The starting design is a 65-residue minibinder whose three helices lie against a largely hydrophobic, helical stretch of its target, a TadE-like domain-containing protein from Rhodospirillales.

Target sequence: MRQLRRLRRLAGARRGSVTLEFVLASPELLLLLGFTIDYALLLRARVTLAGGVMSGAQYASVQGTSVTAGSLQSVVQQATGMSGITATVTGPACYCPSSYPVTLPATTSTCGSTCPADGSTARNYVRVVASYTYLPMMPGMSSIVATTLTESATAMLP

Starting binder sequence: DNELKMLNLVLKILKRMIKKAKTKKFKDHLKSVKKEWEKIIKKFENGEEVTLEDIMIFLKKFFSF

Predicted complex (target, then binder):
Amino acid sequence: MRQLRRLRRLAGARRGSVTLEFVLASPELLLLLGFTIDYALLLRARVTLAGGVMSGAQYASVQGTSVTAGSLQSVVQQATGMSGITATVTGPACYCPSSYPVTLPATTSTCGSTCPADGSTARNYVRVVASYTYLPMMPGMSSIVATTLTESATAMLP
Amino acid sequence: DNELKMLNLVLKILKRMIKKAKTKKFKDHLKSVKKEWEKIIKKFENGEEVTLEDIMIFLKKFFSF
């Protein structure tokens, strides 16, 4: 009898106000952690995809016209460890880029020609775009934030 | 846009937890943690990107007491 009363008193006191209050806040705590972690994983996926697209652009700059959507998809997926990536490539072709970061205009230029805007030489570029759909843990997450991620990179060929 | 909607959802949950807190110590802790989340919202509203590090700092503070 004394042991049970002592254990019950100890459990109430030793569980403390902090532990007891976490239990009482359990529904709100689960929502807080769920959405916060899901948002963190979305941010990680965005950064990872951006790194993979940069690897894809390097690959495409080396392969030139041999690059396909399928080979690019494989490179980006292997670089990221992510599956279900959709990838597209623009170029290789010569352009006079119009801004920093390099933006490829719709119209190609003759390779080696003088660019009228700045006097630079038209060079060979490739642009890679990859998309990934993050699958959230929390129900309704996709109604709150865009879960389809799109990243791009541009590389100059030698 | 929709990312601000996510940030404000978390803030709303924190406000509910503050309202339900029974002790001053826990309530004051939640108010401190809420201030950290409000810094993230201000960062976003100022046109800066919210990073994974921002979320990790918040979580570390939340579970520090």

Binder helix 1 runs along the target from Tyr39 past Phe35 and Leu32 to Glu28. Helix 3 covers target Leu29, Leu33, Thr36 and Ala40, while helix 2 and the loop before it reach target Glu21. All structures and binding outcomes here come from computer models, and none is measured.

## Variant 1: Glu3Trp

Would the binder be predicted to bind better or worse after Glu3Trp, in helix 1?

Result: Far worse. Binder Glu3 rests against target Tyr39 and hydrogen-bonds to it. Tryptophan is bulky and lacks the carboxylate, which may be the problem, but the model cannot place it reliably, so its contacts are unknown. The starting design remains the baseline, the best design so far.

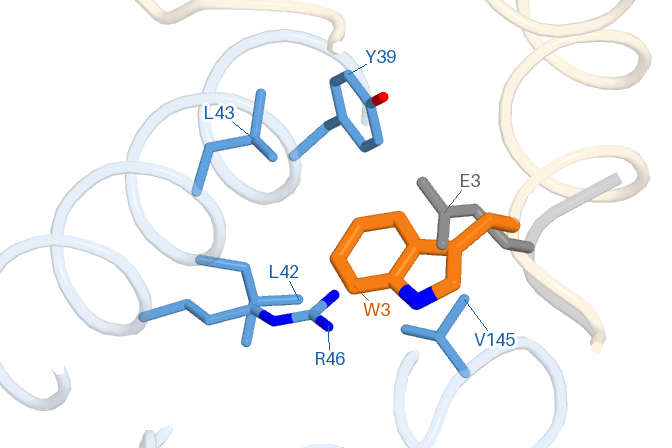
Glu3Trp near target Tyr39, Leu43 and Arg46, with the old side chain gray, the new one orange and target residues blue. Here and below, any dashes link polar atoms that lie close in one sampled model; only those that persist from model to model count as bonds in the text.

## Variant 2: Val10Ile

Weaker or stronger in the model: the binder with Val10Ile, in helix 1?

Result: Stronger. Valine only grazes target Leu32 and Thr36, whereas isoleucine settles against target Phe35 and Thr36. One extra carbon probably closes a gap between the helices. Binder Thr23 loses a backbone hydrogen bond to target Glu21, yet Val10Ile joins the baseline.

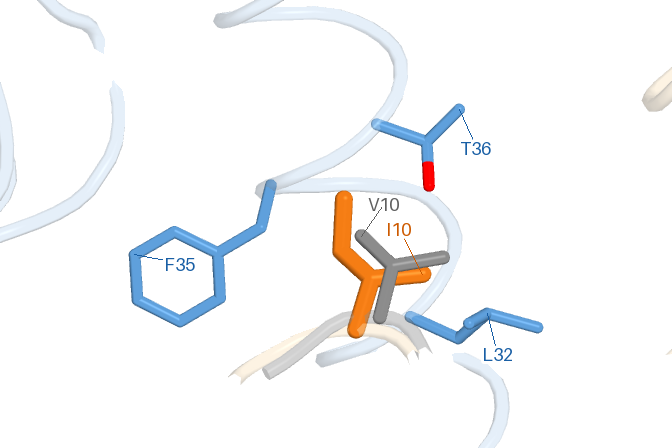
Val10Ile beside target Leu32, Phe35 and Thr36.

## Variant 3: Phe62Gln

Does Phe62Gln, in helix 3, weaken predicted binding?

Result: Yes, greatly. Phenylalanine covers target Leu29 and Leu32, while glutamine keeps only Leu32. A polar amide is likely a poor partner for these leucines. Binder Ile13 and Met17 also lose contacts, and gains around the start of helix 2 do not compensate. Phe62 stays.

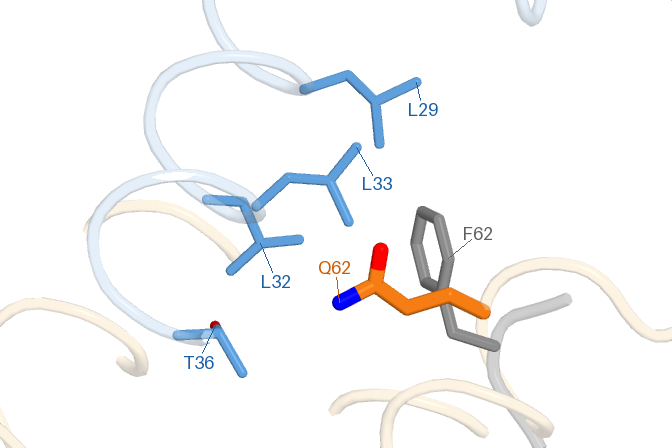
Phe62Gln among target Leu29, Leu32, Leu33 and Thr36.

## Variant 4: Leu52Phe

What would you expect Leu52Phe, in helix 3, to do to binding, if anything?

Result: Strengthen it, the model predicts. Both side chains lie against target Ala40 and Arg44, so the contacts alone do not explain the gain. Possibly the flat ring suits the arginine better than leucine does. The baseline now carries Val10Ile/Leu52Phe.

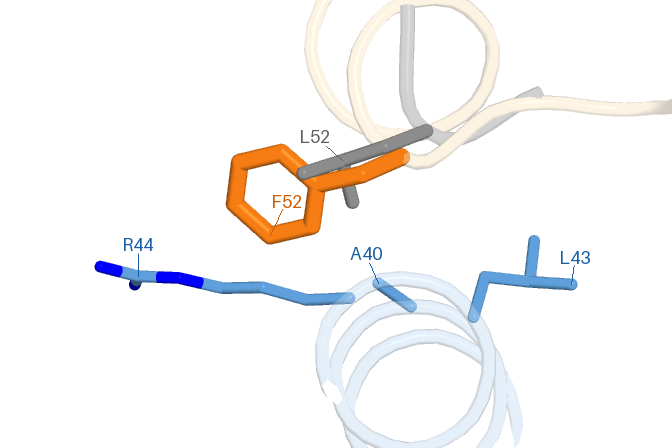
Leu52Phe beside target Ala40, Leu43 and Arg44.

## Variant 5: Glu3Lys/Leu9Ile/Ile10Val

Would modelled binding be better or worse after Glu3Lys/Leu9Ile/Ile10Val, all in helix 1?

Result: Much worse, apparently. In this baseline, binder Glu3 forms a salt bridge with target Arg46 as well as its hydrogen bond to target Tyr39. Lysine loses both and may repel the arginine. Binder Val10 loosens the fit on target Phe35 and Thr36, while Ile9 keeps Phe35 and adds target Ile144. The mutations share the outcome, although variant 2 already favors isoleucine at position 10. None is kept.

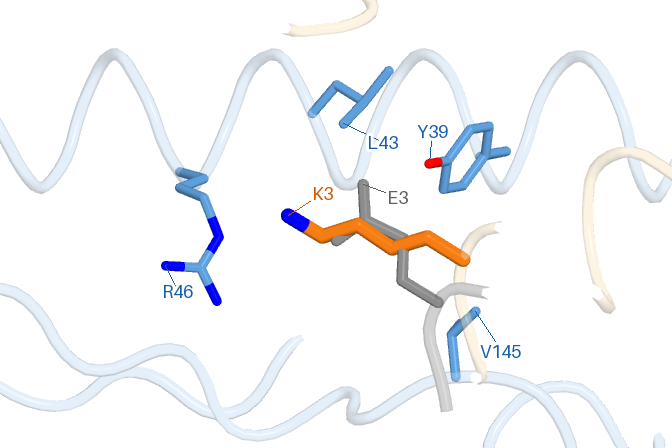
Glu3Lys near target Tyr39, Leu43, Arg46 and Val145.

## Variant 6: Asp1Ser

Is predicted binding weaker or stronger with Asp1Ser, at the binder's N-terminus?

Result: Neither. Aspartate and serine both lack a lasting target contact here, which probably explains why removing the charge matters so little. The baseline is unchanged.

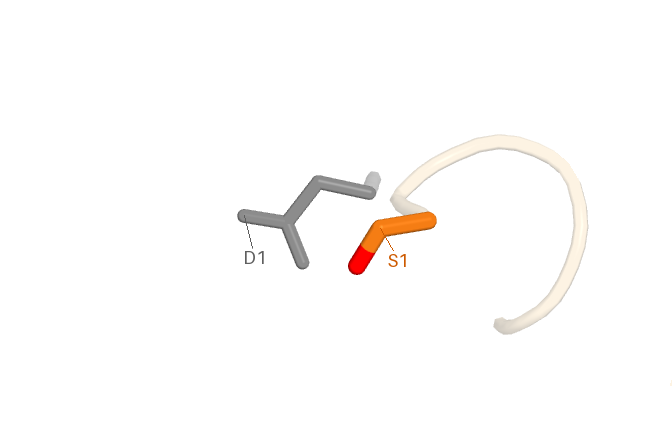
Asp1Ser, with no target residue near enough to be drawn.

## Variant 7: Met17Tyr/Phe52Ser/Leu59Val

Does Met17Tyr/Phe52Ser/Leu59Val, spanning helices 1 and 3, weaken modelled binding?

Result: Yes, by a wide margin. Binder Tyr17 gains a hydrogen bond to target Glu28 and reaches Ala25, but leaves Leu32. Binder Ser52 loses target Arg44, Val59 only brushes target Thr36, and three helix 1 residues come away from target Phe35. Lost packing plausibly outweighs the new hydrogen bonds, though no single mutation can be blamed. All three are dropped.

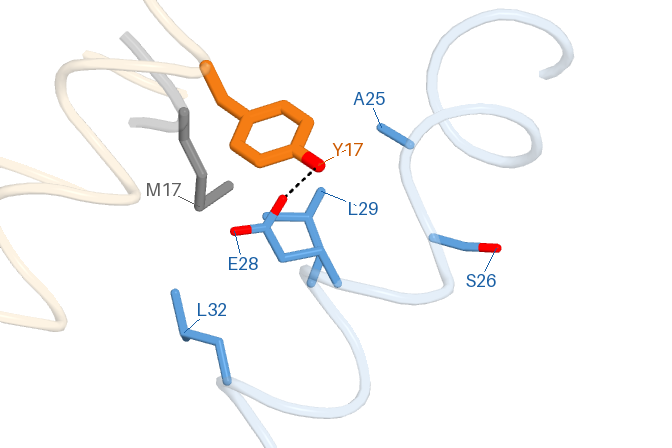
Met17Tyr among target Ala25, Glu28, Leu29 and Leu32.

## Variant 8: Leu14Trp

What effect on binding, if any, would you expect from Leu14Trp, in helix 1?

Result: A large predicted weakening. Tryptophan touches target Leu32 just as leucine does, but binder Leu9 and Ile10 lose target Phe35, and binder Ile13 loses target Leu31. The large ring may wedge the helix away from the target. Leu14 stays.

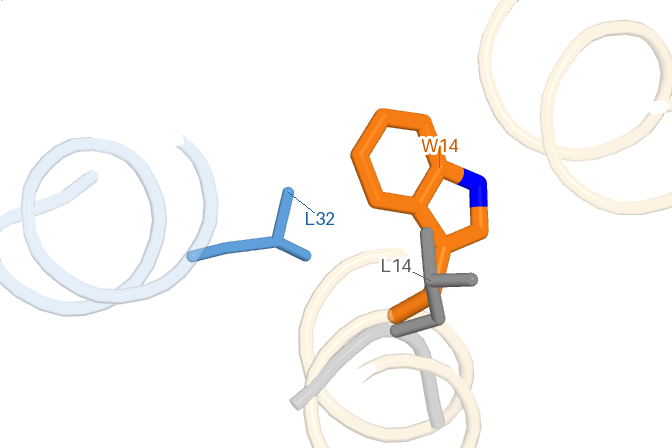
Leu14Trp beside target Leu32.

## Variant 9: Thr51Val

Would the binder bind better or worse after Thr51Val, in the loop before helix 3?

Result: Neither, as predicted binding is similar. The two side chains are alike in size, and both only skim target Leu43. Trading a hydroxyl for a methyl seems to offer little at that distance, and the mutation is not kept.

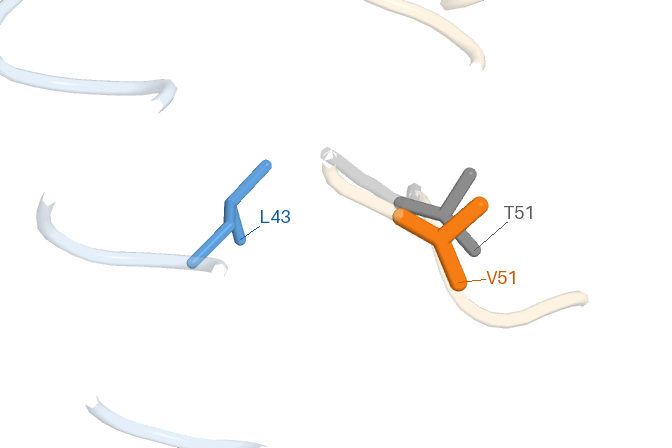
Thr51Val near target Leu43.

## Variant 10: Leu7Asn

Weaker or stronger in the model: the binder with Leu7Asn, in helix 1?

Result: Weaker. Leucine lies against target Tyr39, which polar asparagine hardly reaches. Binder Glu3 also loses its hydrogen bond to that tyrosine, and binder Ile10 loses target Thr36. Leu7 may therefore support its neighbors' contacts as well as making its own, and it stays.

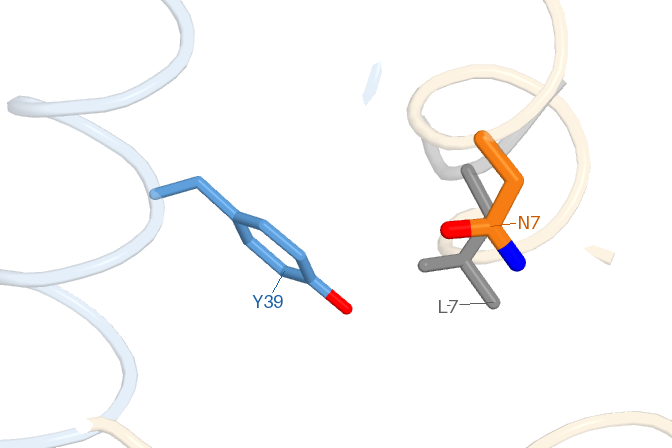
Leu7Asn beside target Tyr39.

## Variant 11: Phe52Glu

Does Phe52Glu, in helix 3, weaken binding?

Result: No, predicted binding looks unaffected. Glutamate still lies against target Ala40 and Arg44, and adds a salt bridge to the arginine. That pairing may make up for the missing ring, suggesting two ways to engage Arg44. The baseline keeps Phe52.

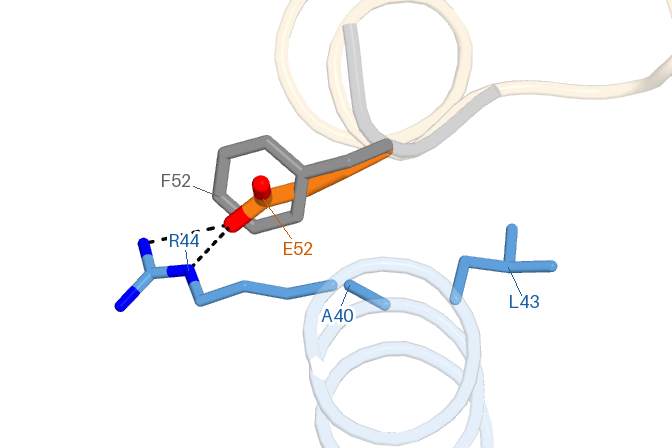
Phe52Glu beside target Ala40, Leu43 and Arg44.

## Variant 12: Leu9Lys/Arg16Ala/Phe52Leu

What would you expect Leu9Lys/Arg16Ala/Phe52Leu, in helices 1 and 3, to do to binding?

Result: Weaken it, according to the model. Binder Lys9 keeps target Phe35 and adds Ile144, but brings a charge to a hydrophobic patch. Position 16 only grazes target Glu28 either way, and binder Leu52 loses target Arg44. Undoing the gain of variant 4 probably contributes, but the effects are not separated here. The baseline stands.

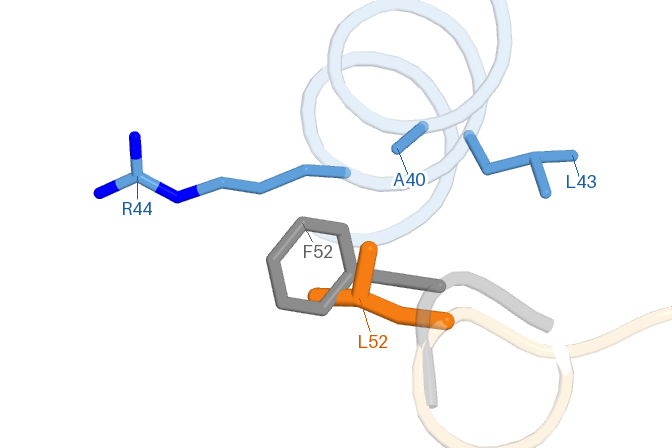
Phe52Leu beside target Ala40, Leu43 and Arg44.

## Variant 13: Arg16Leu

Would the binder bind better or worse after Arg16Leu, in helix 1?

Result: Neither, it is expected to be similar. Binder Arg16 forms a salt bridge with target Glu28 in the starting design but scarcely reaches it in this baseline. Leucine does rest against Glu28, though a nonpolar group probably gains little from a charged partner. Arg16 stays.

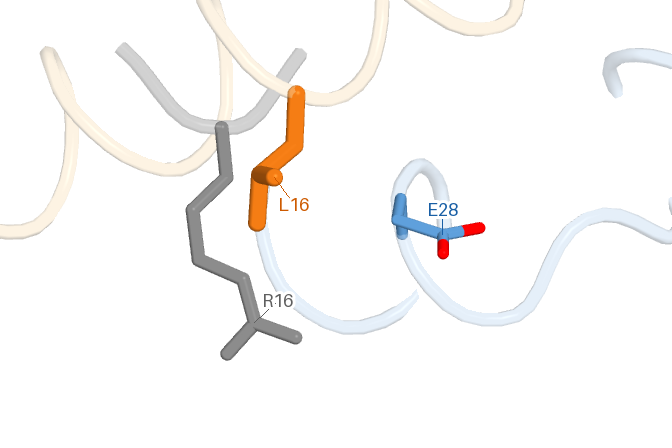
Arg16Leu beside target Glu28.

## Variant 14: Asp1Ser/Glu3Asp/Thr51Phe

Is predicted binding weaker or stronger with Asp1Ser/Glu3Asp/Thr51Phe, at the N-terminus, in helix 1 and in the loop before helix 3?

Result: Stronger. Binder Ser1 makes no lasting contact, and Asp3 preserves both the hydrogen bond to target Tyr39 and the salt bridge to Arg46. Where binder Thr51 only skims target Leu43, Phe51 lies against target Val47. Elsewhere, binder Phe26 gains target Val23, and binder Trp37 shifts from target Tyr39 to Thr36.

The ring's longer reach is a plausible explanation, since valine at position 51 and Asp1Ser alone each change little. Still, neither Thr51Phe nor Glu3Asp is tested alone, so the credit belongs to the set. All three join the baseline.

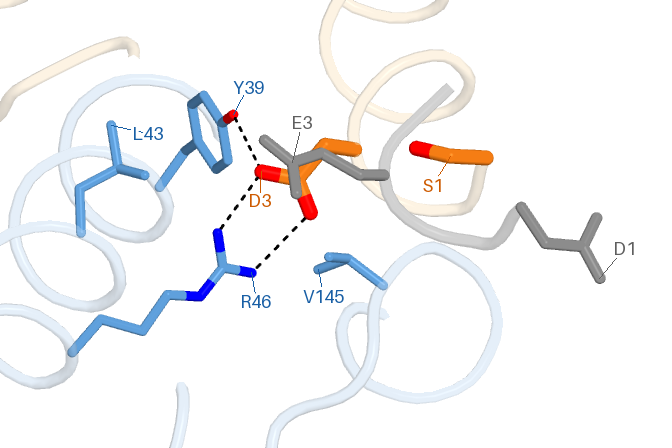
Glu3Asp and Asp1Ser, with target Tyr39, Leu43, Arg46 and Val145.

## Variant 15: Lys5Glu

Does Lys5Glu, in helix 1, weaken binding?

Result: No, modelled binding is about the same. Both side chains only brush target Ile144, and without a charged partner on the target, reversing the charge seems unimportant. Lys5 stays.

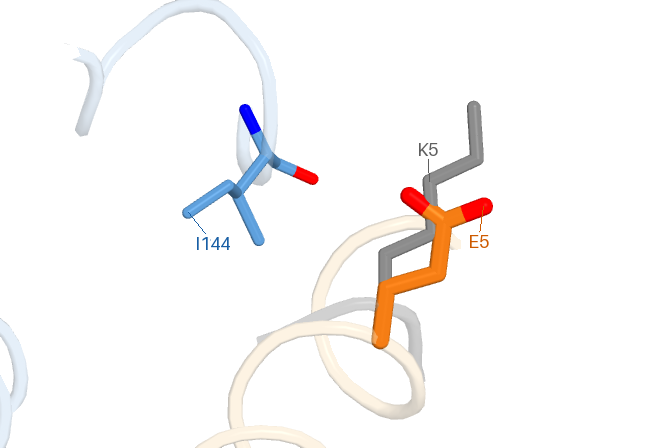
Lys5Glu near target Ile144.

## Variant 16: Ile55Val

What would you expect Ile55Val, in helix 3, to do to binding, if anything?

Result: Probably nothing, by prediction. Valine keeps target Tyr39 and Ala40 but gives up Thr36 and Leu43. Those two extra contacts apparently add little at this position. The baseline keeps Ile55.

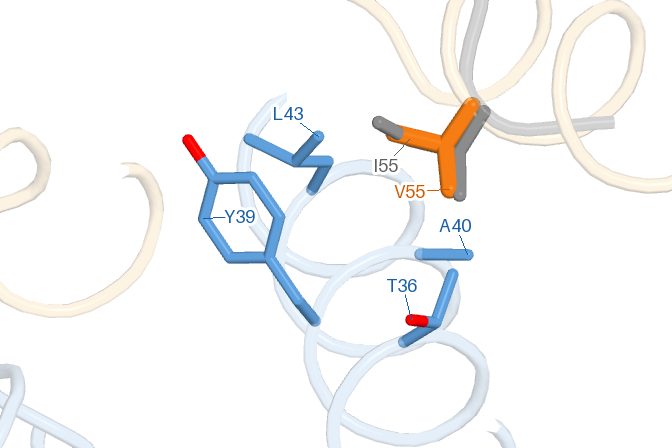
Ile55Val among target Thr36, Tyr39, Ala40 and Leu43.

## What the predictions favor

The best design overall is variant 14, which carries Asp1Ser/Glu3Asp/Val10Ile/Thr51Phe/Leu52Phe. It is predicted to bind far better than the starting design, and its interface is modelled with confidence.

Final binder sequence: SNDLKMLNLILKILKRMIKKAKTKKFKDHLKSVKKEWEKIIKKFENGEEVFFEDIMIFLKKFFSF

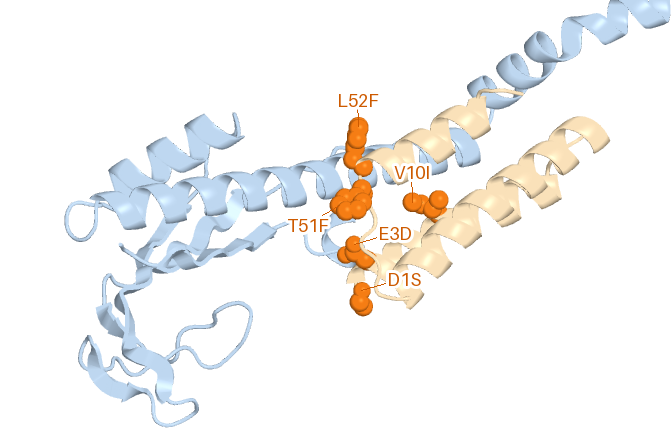
The whole final complex, with the target pale blue, the binder pale orange and side chains that differ from the start as orange spheres.

The predictions favor a closely fitted hydrophobic face along the target helix from Leu29 to Ala40. Binder Met6, Leu7, Leu9, Ile10, Ile13, Leu14 and Met17 supply one side, and Ile55, Phe58, Leu59, Phe62 and Phe63 the other. Single mutations support leucine at 7 and 14, isoleucine at 10 and phenylalanine at 62.

Farther along the target helix, the favored designs keep an acidic residue at binder position 3 for target Tyr39 and Arg46, and phenylalanine at 52 for target Arg44, where glutamate does about as well. Phenylalanine at 51, reaching target Val47, is favored as part of a combination. Binder positions 1, 5, 16 and 55 tolerate the single mutations tried.

The predictions argue against polar amides at binder positions 7 and 62, tryptophan at 3 or 14, and combinations that remove the acid at 3 or loosen the packing on target Phe35 and Thr36.